Interviewer: The binder covers a patch of helices and loops, rich in lysine, arginine and threonine, on arsenate reductase from Pseudomonadota.

The target sequence is: MITMFGIKNCDTIKKARKWLEVEGIEYQFHDYKKDGLSAEMLDSWVKDLGWEALVNKRGTTWRKLPDEVKESIDQASAIQIMIDNTSIIKRPLLIDGGERKLLGFKAEDYQNFINS

The starting minibinder, of 93 residues, is: NELEEMLSKTPEEFQNSVDNKIIIMVDVLAEGGISKAQQREMIANADLLIKALNRKAGNDKEIKRQYRYTRKARRALAKGDFAAALGYFKKLQ

A model of the two together, with the target as the first chain:
């Protein structure tokens, strides 16, 4: 079972969902705002991907964080930041059976993921 | 349409949409080899952002900053000055 994680009203999420649906791929969508986000979920993802891969430093949410927070960020604080600011998490995150993880959306990456 | 969809978003969702569009354009510009189709598409996206940011600005200093740099980037895109456009969009990252 494939699960896509993210925020429902995001253009990239809409594109990724459309891609899966057109390809006839069954999936569940997990909306951080409606369905929740726990430290346990993030611990699992950080173990496989690293917190640096998950945190979007290229957007307004990161830019507005206090300088002290950004300068001292580590794994524990990154997890708390992501819980408190779900918009800062790179999306979508695609997980297949709780094992393989694909972060971001590119059609060729999704094709390779599905074919493997 | 896309402008109406952006304007109906919560403030957080709106900012996410702006951020995402800028990230995509930065990645395209940074890769280089910009086709005329890519240039037209980026101009259309910049025009969309300018309209949305202008409507949302009010007294929000961050949105006003995004508006100013997106306008500068849009003018650079129209001239084919992709290095300048990239520089302006990167001010917003």
């Amino acid at each position: 079972m494939i699960t896509m994680f993210g925020i429902k009203n995001c253009d990239t999420i809409k594109k990724a969902r459309k891609w899966l649906e057109v390809e006839g791929i069954e999936y569940q969508f997990h909306d951080y705002k409606k369905d929740g986000l726990s430290a346990e979920m993030l611990d699992s993802w950080v173990k496989d991907l690293g917190w640096e891969a998950l945190v979007n430093k290229r957007g307004t949410t990161w830019r507005k964080l206090p300088d002290e927070v950004k300068e001292s960020i580590d794994q524990a604080s990154a997890i708390q930041i992501m819980i408190d600011n779900t918009s800062i998490i790179k999306r979508p995150l695609l997980i297949d059976g709780g094992e393989r993880k694909l972060l971001g959306f590119k059609a060729e990456d999704y094709q390779n993921f599905i074919n493997s | 349409n896309e402008l109406e969809e952006m304007l109906s978003k919560t403030p957080e969702e709106f900012q996410n949409s702006v951020d995402n569009k800028i990230i995509i354009m930065v990645d395209v510009l940074a890769e280089g080899g910009i086709s005329k189709a890519q240039q037209r598409e980026m101009i259309a996206n910049a025009d969309l952002l300018i309209k949305a940011l202008n409507r949302k600005a009010g007294n929000d200093k961050e949105i006003k900053r995004q508006y100013r740099y997106t306008r500068k980037a849009r003018r650079a895109l129209a001239k084919g000055d992709f290095a300048a456009a990239l520089g302006y969009f990167k001010k917003l990252q």

What do the comparisons rest on?

Designer: Every structure and every verdict on binding is computed, not measured. Each step mutates the incumbent, the best binder so far, and is judged against it.

Interviewer: The first step is D19M+E62L+R65V. Binder Asp19 hydrogen-bonds to target Thr60, while binder Glu62 pairs with target Arg63 and binder Arg65 sits near that same arginine. Does this make the binder stick better?

Designer: No, predicted binding is far worse, with no reliable placement on the target. Losing the polar contacts may be responsible, though no mutation is isolated.

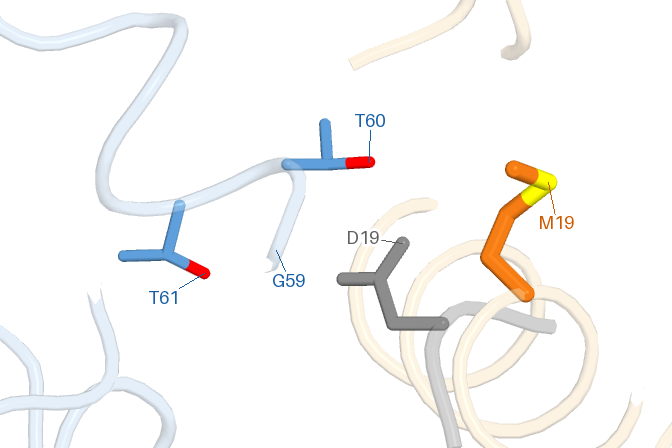
D19M is overlaid on the earlier pose, with the old side chain gray, the new orange, and target Gly59, Thr60 and Thr61 blue. In every panel, a dashed line is a polar contact in that particular model; a bond that most other predictions lack is treated as absent in the text.

Interviewer: I23V+E62K+R65K changes the same helix 4 pair and shortens binder Ile23, which rests against target Arg58. Improvement or regression?

Designer: A large predicted regression, without a dependable pose. Lysine at 62 plausibly turns attraction to target Arg63 into repulsion.

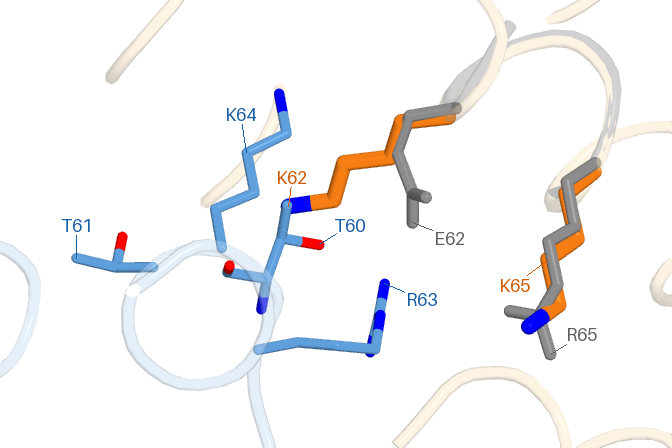
E62K+R65K is overlaid on the earlier pose near target Thr60, Arg63 and Lys64.

Interviewer: The binder's loop residue Lys9 lies near target Lys14. Does K9Y leave binding intact?

Designer: Yes, and predicted binding improves greatly, making this the incumbent. The tyrosine lies against target Asn9 and hydrogen-bonds to Lys14, while binder Asn20 gains contacts with target Cys10 and the backbone of Asp11 and Thr12. Relief of repulsion between the lysines probably contributes.

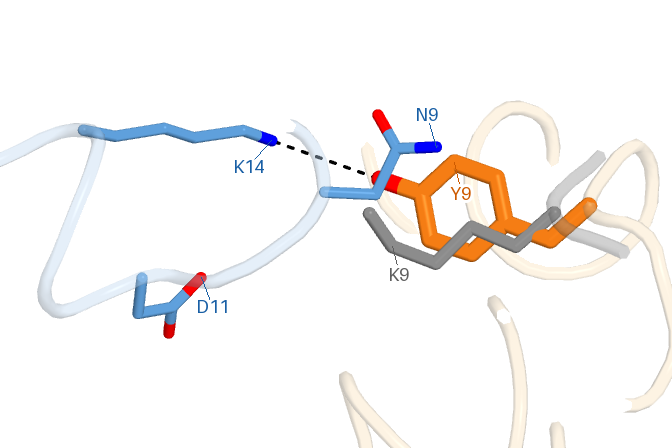
K9Y is shown with target Asn9, Asp11 and Lys14.

Interviewer: Does N16T+D19L+I23E make a better binder? These helix 2 positions touch target Ser87, Thr60 and Arg58, respectively.

Designer: No, a far worse one in the prediction, with no trustworthy pose. One suspect is leucine, whose side chain cannot replace aspartate's hydrogen bonds.

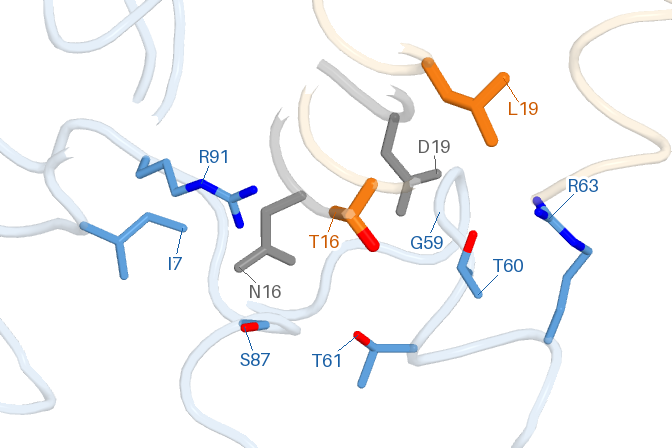
N16T+D19L is overlaid on the earlier pose near target Thr60, Ser87 and Arg91.

Interviewer: Binder Glu12 pairs with target Lys33, binder Ile24 grazes target Asp11, and binder Gln93 hydrogen-bonds to target Arg58. Does E12N+I24E+Q93W tighten binding?

Designer: No, expected binding falls sharply, and the pose is uncertain. A lost salt bridge, an acid beside target Asp11 or the bulky tryptophan could each contribute.

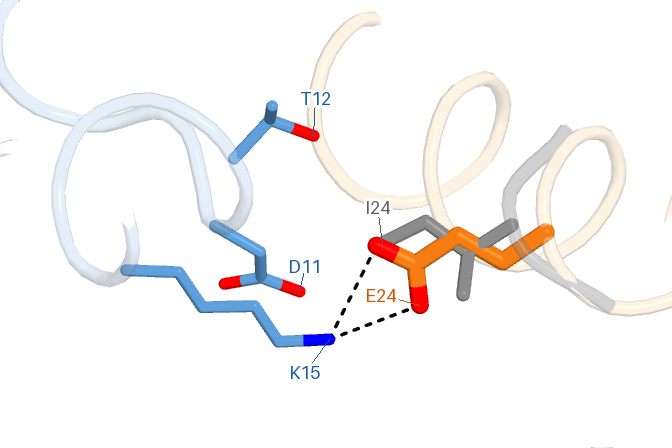
I24E is shown with target Asp11, Thr12 and Lys15.

Interviewer: I23Y puts an aromatic ring where isoleucine meets target Arg58. Is that a gain or a loss?

Designer: A large predicted loss. The tyrosine still touches that arginine and adds a hydrogen bond, so the contacts do not explain it.

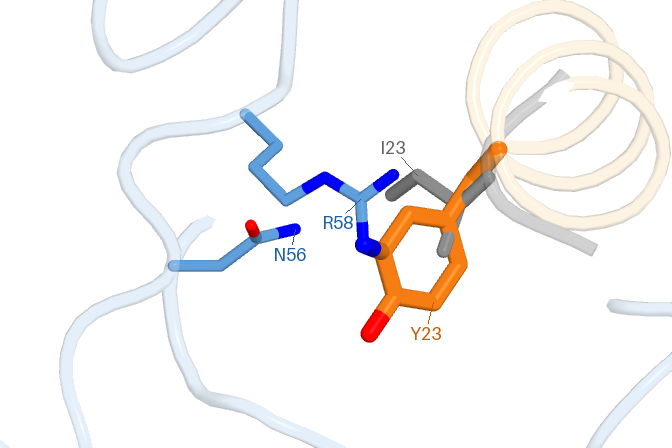
I23Y is shown with target Asn56 and Arg58.

Interviewer: Does binding survive Y9S+N16D+I23E? Binder Tyr9 touches target Asn9 and Lys14, binder Asn16 meets target Ile7 and Ser87, and binder Ile23 leans on target Arg58.

Designer: Yes, and it is predicted to improve, so all three carry forward. The serine has no steady contact, but binder Asp16 forms a salt bridge with target Arg91, and binder Glu23 pairs with target Arg58 and hydrogen-bonds to Asn56. Matching acids to arginines probably outweighs losing the tyrosine.

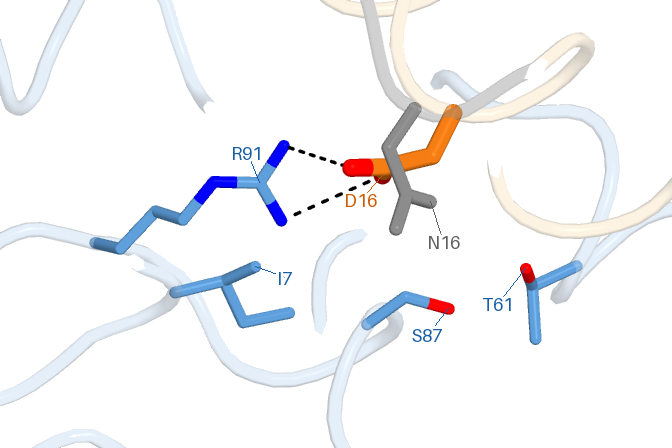
N16D is shown with target Ile7, Ser87 and Arg91.

Interviewer: Is D16S+E41K+E62L a better binder? Binder Asp16 and Glu62 pair with target Arg91 and Arg63, while binder Glu41, on helix 3, has no steady partner.

Designer: No, it is predicted to be worse. The serine hydrogen-bonds to target Arg91, the leucine touches target Thr60, and the lysine finds nothing lasting. These contacts seem poor substitutes for the salt bridges.

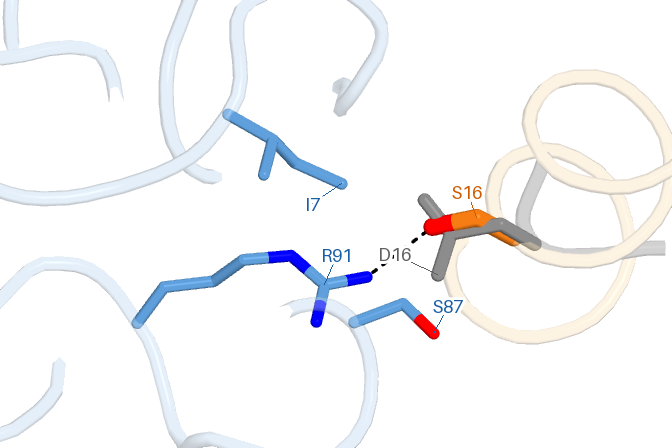
D16S is shown with target Ile7, Ser87 and Arg91.

Interviewer: Binder Ser17, on helix 2, makes no lasting target contact. Does S17A help the binder stick?

Designer: No, predicted binding stays roughly where it was, and serine remains. Alanine has no steady partner either, which probably explains the tolerance.

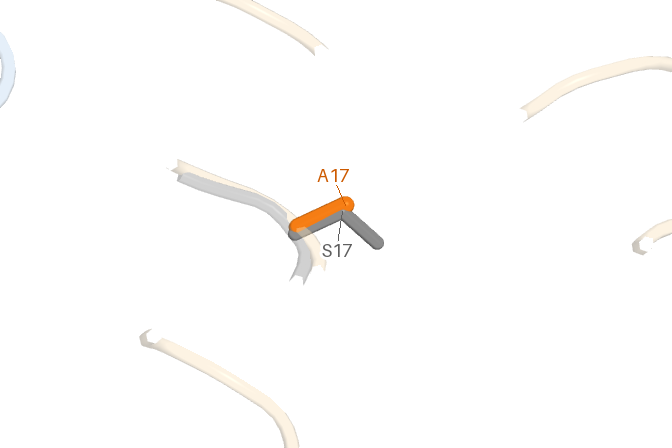
S17A is shown with no target residue close enough to draw.

Interviewer: Binder Asn20 hydrogen-bonds to the backbone of target Asp11 and Thr12. Is N20E an advance or a setback?

Designer: A predicted setback. Glutamate keeps those bonds but brings like charge near target Asp11, and binder Lys21 and Ile24 stop packing against that aspartate. The longer side chain may fit this spot poorly.

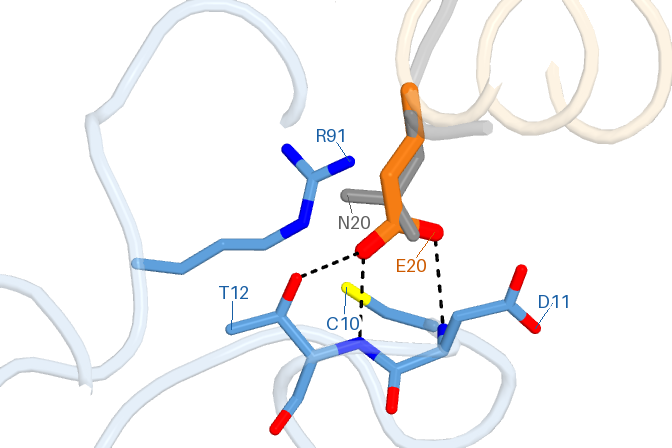
N20E is shown with target Cys10, Asp11, Thr12 and Arg91.

Interviewer: Does D19S+N20H+Q93M preserve binding? The original residues meet target Thr60, Thr12 and Arg58, respectively.

Designer: No, modelled binding is badly impaired, and no convincing pose emerges. Disturbing neighboring hydrogen-bonding positions together may be too much, but the blame cannot be divided.

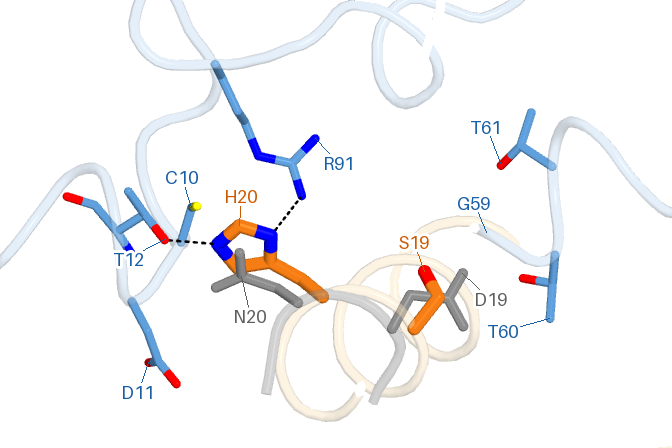
D19S+N20H is shown with target Asp11, Thr12, Gly59 and Thr60.

Interviewer: Binder Glu23 reaches target Asn56 and Arg58, whereas binder Met6 and Glu31 lack steady contacts. Does M6L+E23D+E31Q improve the binder?

Designer: No, it is expected to bind less well. The aspartate only brushes target Asn56, and binder Asp27 also loses its salt bridge to target Arg58. Position 23 probably needs glutamate's reach, although the other mutations could matter.

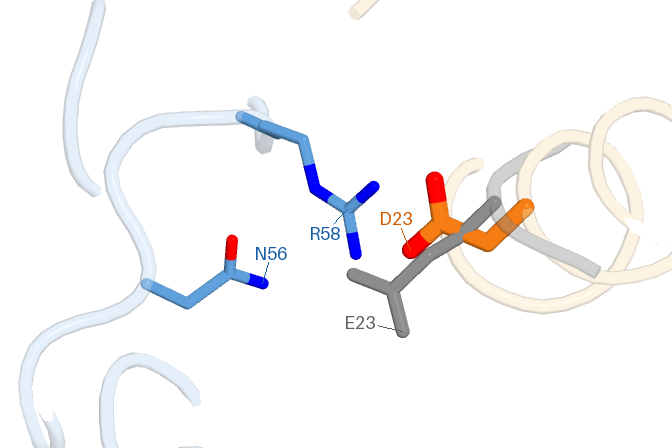
E23D is shown with target Asn56 and Arg58.

Interviewer: Binder Gln15 and Asp19 both hydrogen-bond to target Thr60, and binder Glu62 pairs with target Arg63. Does Q15S+D19M+E62W strengthen the hold?

Designer: No, computed binding is far weaker, with no settled pose. Dismantling the polar network around target Thr60 is a likely cause.

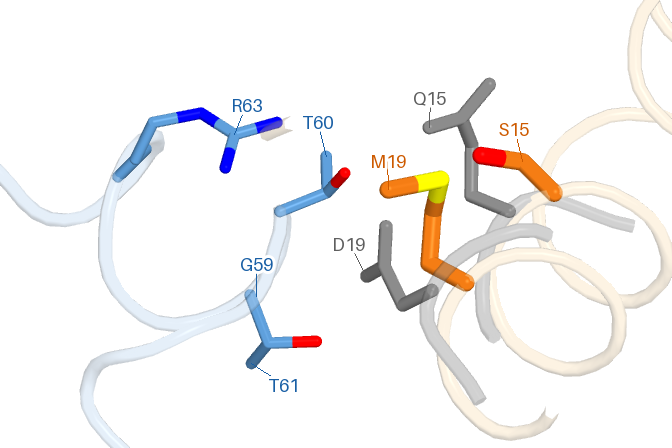
Q15S+D19M is overlaid on the earlier pose near target Gly59, Thr60 and Arg63.

Interviewer: D19Y alone replaces the aspartate that nestles against target Gly59 and bonds to both backbone and side chain of Thr60. Improvement or regression?

Designer: A large predicted regression, leaving no reliable pose. Together with the combinations containing methionine, leucine or serine here, it suggests that this site needs a compact carboxylate to accept those hydrogen bonds.

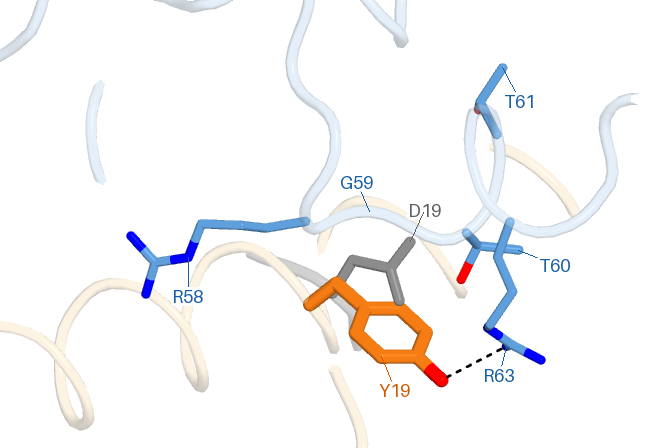
D19Y is shown with target Gly59, Thr60 and Thr61.

Interviewer: Binder Asp16 touches target Ser87 and pairs with Arg91. Does D16R leave binding intact?

Designer: No, predicted binding suffers severely, and the binder cannot be placed with confidence. A long, positive side chain presumably crowds the site and repels target Arg91.

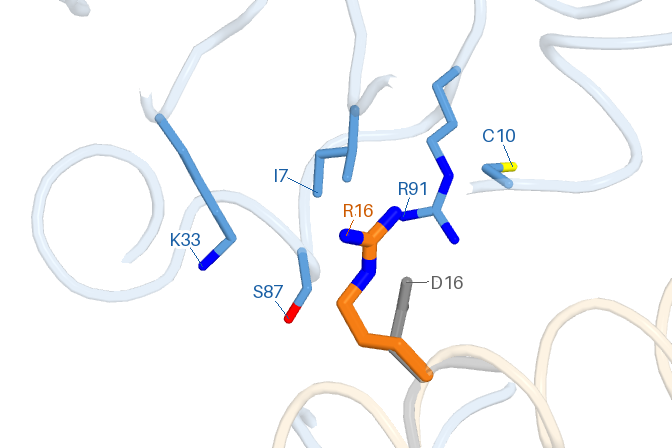
D16R is overlaid on the earlier pose near target Lys33, Ser87 and Arg91.

Interviewer: E62D shortens the acid paired with target Arg63. Does that make a better binder?

Designer: No, the prediction is about the same, so glutamate stays. Aspartate loses the salt bridge and merely grazes target Lys64, suggesting that this bridge is dispensable, at least while the negative charge remains.

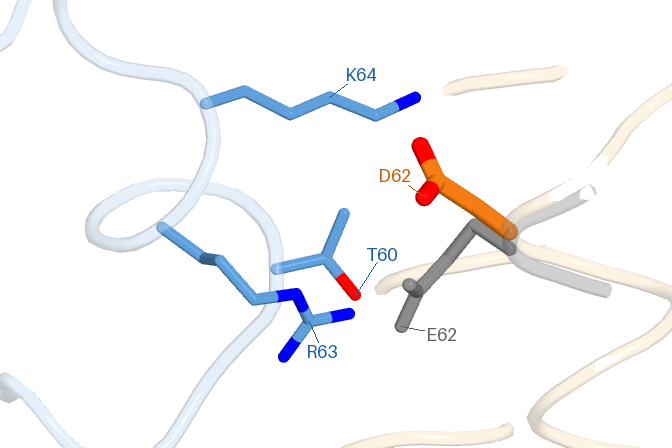
E62D is shown with target Thr60, Arg63 and Lys64.

Interviewer: Binder Ser9 and Ala30 have no steady partners, and binder Asn20 bonds to target Asp11 and Thr12. Does S9Y+N20D+A30K make the binder stick better?

Designer: Yes, predicted binding improves, and this becomes the incumbent. Binder Asp20 keeps those bonds despite the like charge of target Asp11, and takes over the salt bridge to target Arg91 from binder Asp16. The tyrosine meets target Asn9 again, while the lysine makes no lasting contact. Aspartate may succeed by adding charge without glutamate's length, but its share is not isolated.

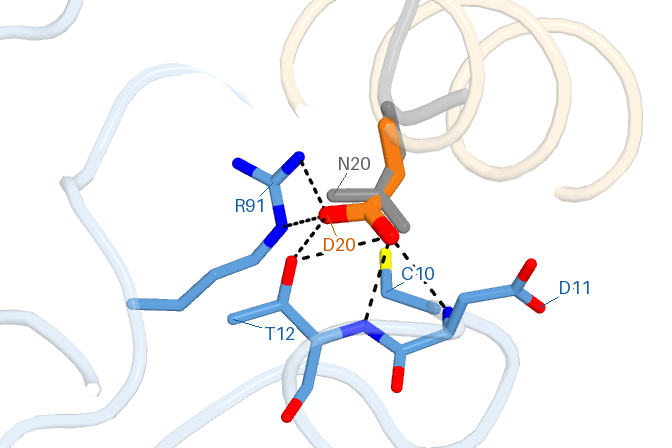
N20D is shown with target Cys10, Asp11, Thr12 and Arg91.

Interviewer: Binder Lys21 forms a salt bridge with target Asp11. Is K21Y a gain or a loss?

Designer: A predicted loss. Tyrosine still lies against the aspartate but cannot balance its charge, which probably matters with binder Asp20 so close.

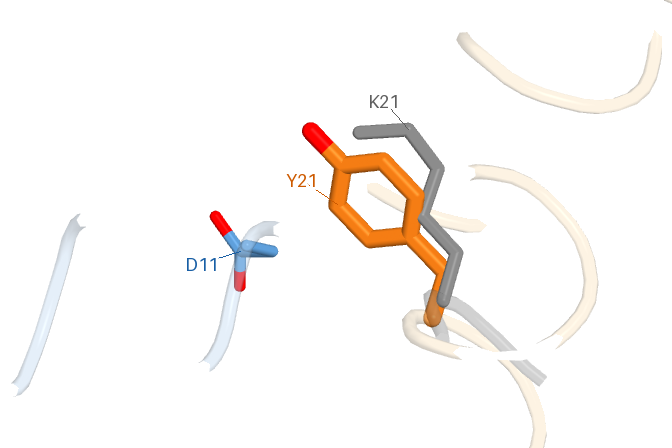
K21Y is shown with target Asp11.

Interviewer: Binder Gln66, on helix 4, hydrogen-bonds to target Thr60. Does binding withstand Q66Y?

Designer: Yes, predicted binding is essentially untouched, and the incumbent stays. Tyrosine keeps that bond and adds packing and a hydrogen bond with target Arg63, while binder Glu62 loses contact with target Lys64. The changes may offset each other.

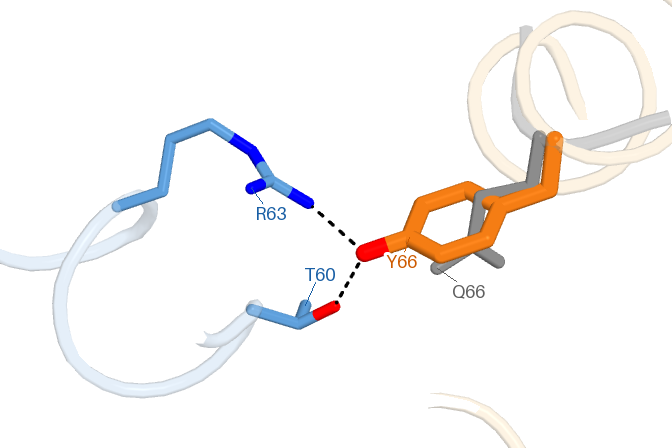
Q66Y is shown with target Thr60 and Arg63.

Interviewer: Which design comes out best overall?

Designer: The one carrying K9Y+N16D+N20D+I23E+A30K. It is predicted to bind far better than the start, with a confidently modelled interface.

Its sequence is: NELEEMLSYTPEEFQDSVDDKIEIMVDVLKEGGISKAQQREMIANADLLIKALNRKAGNDKEIKRQYRYTRKARRALAKGDFAAALGYFKKLQ

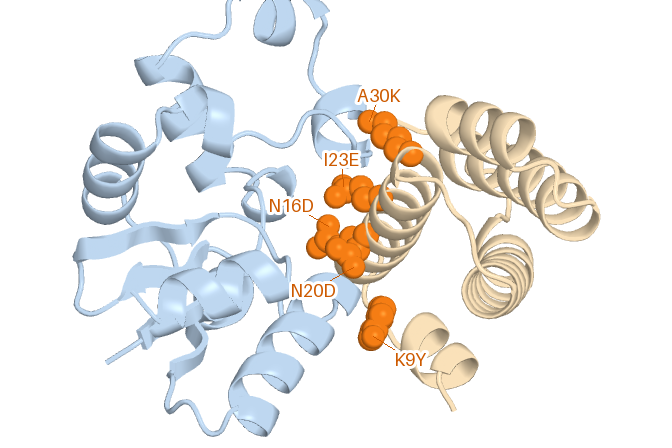
The final complex has the target in pale blue and the binder in pale orange, with side chains that differ from the start as orange spheres.

Interviewer: What does this target want from a binder?

Designer: The predictions favor an acidic face on helix 2, with side chains of the proper length. Binder Asp19 holds target Gly59 and Thr60, and every variant replacing it fares far worse. Binder Asp16 meets target Lys33 and Ser87, binder Asp20 links target Arg91 with the backbone of Asp11 and Thr12, and binder Glu23 reaches target Asn56, Arg58 and Arg91. Those three acids arrive in combinations, so their individual benefits are inferred.

Around that face, the predictions favor lysine at 21 opposite target Asp11, an uncharged residue such as tyrosine at 9, and probably an acid of either length at 62. Positions 17 and 66 tolerate the substitutions tried. They disfavor lysine at 9, arginine at 16, glutamate at 20, and tyrosine at 19, 21 or 23.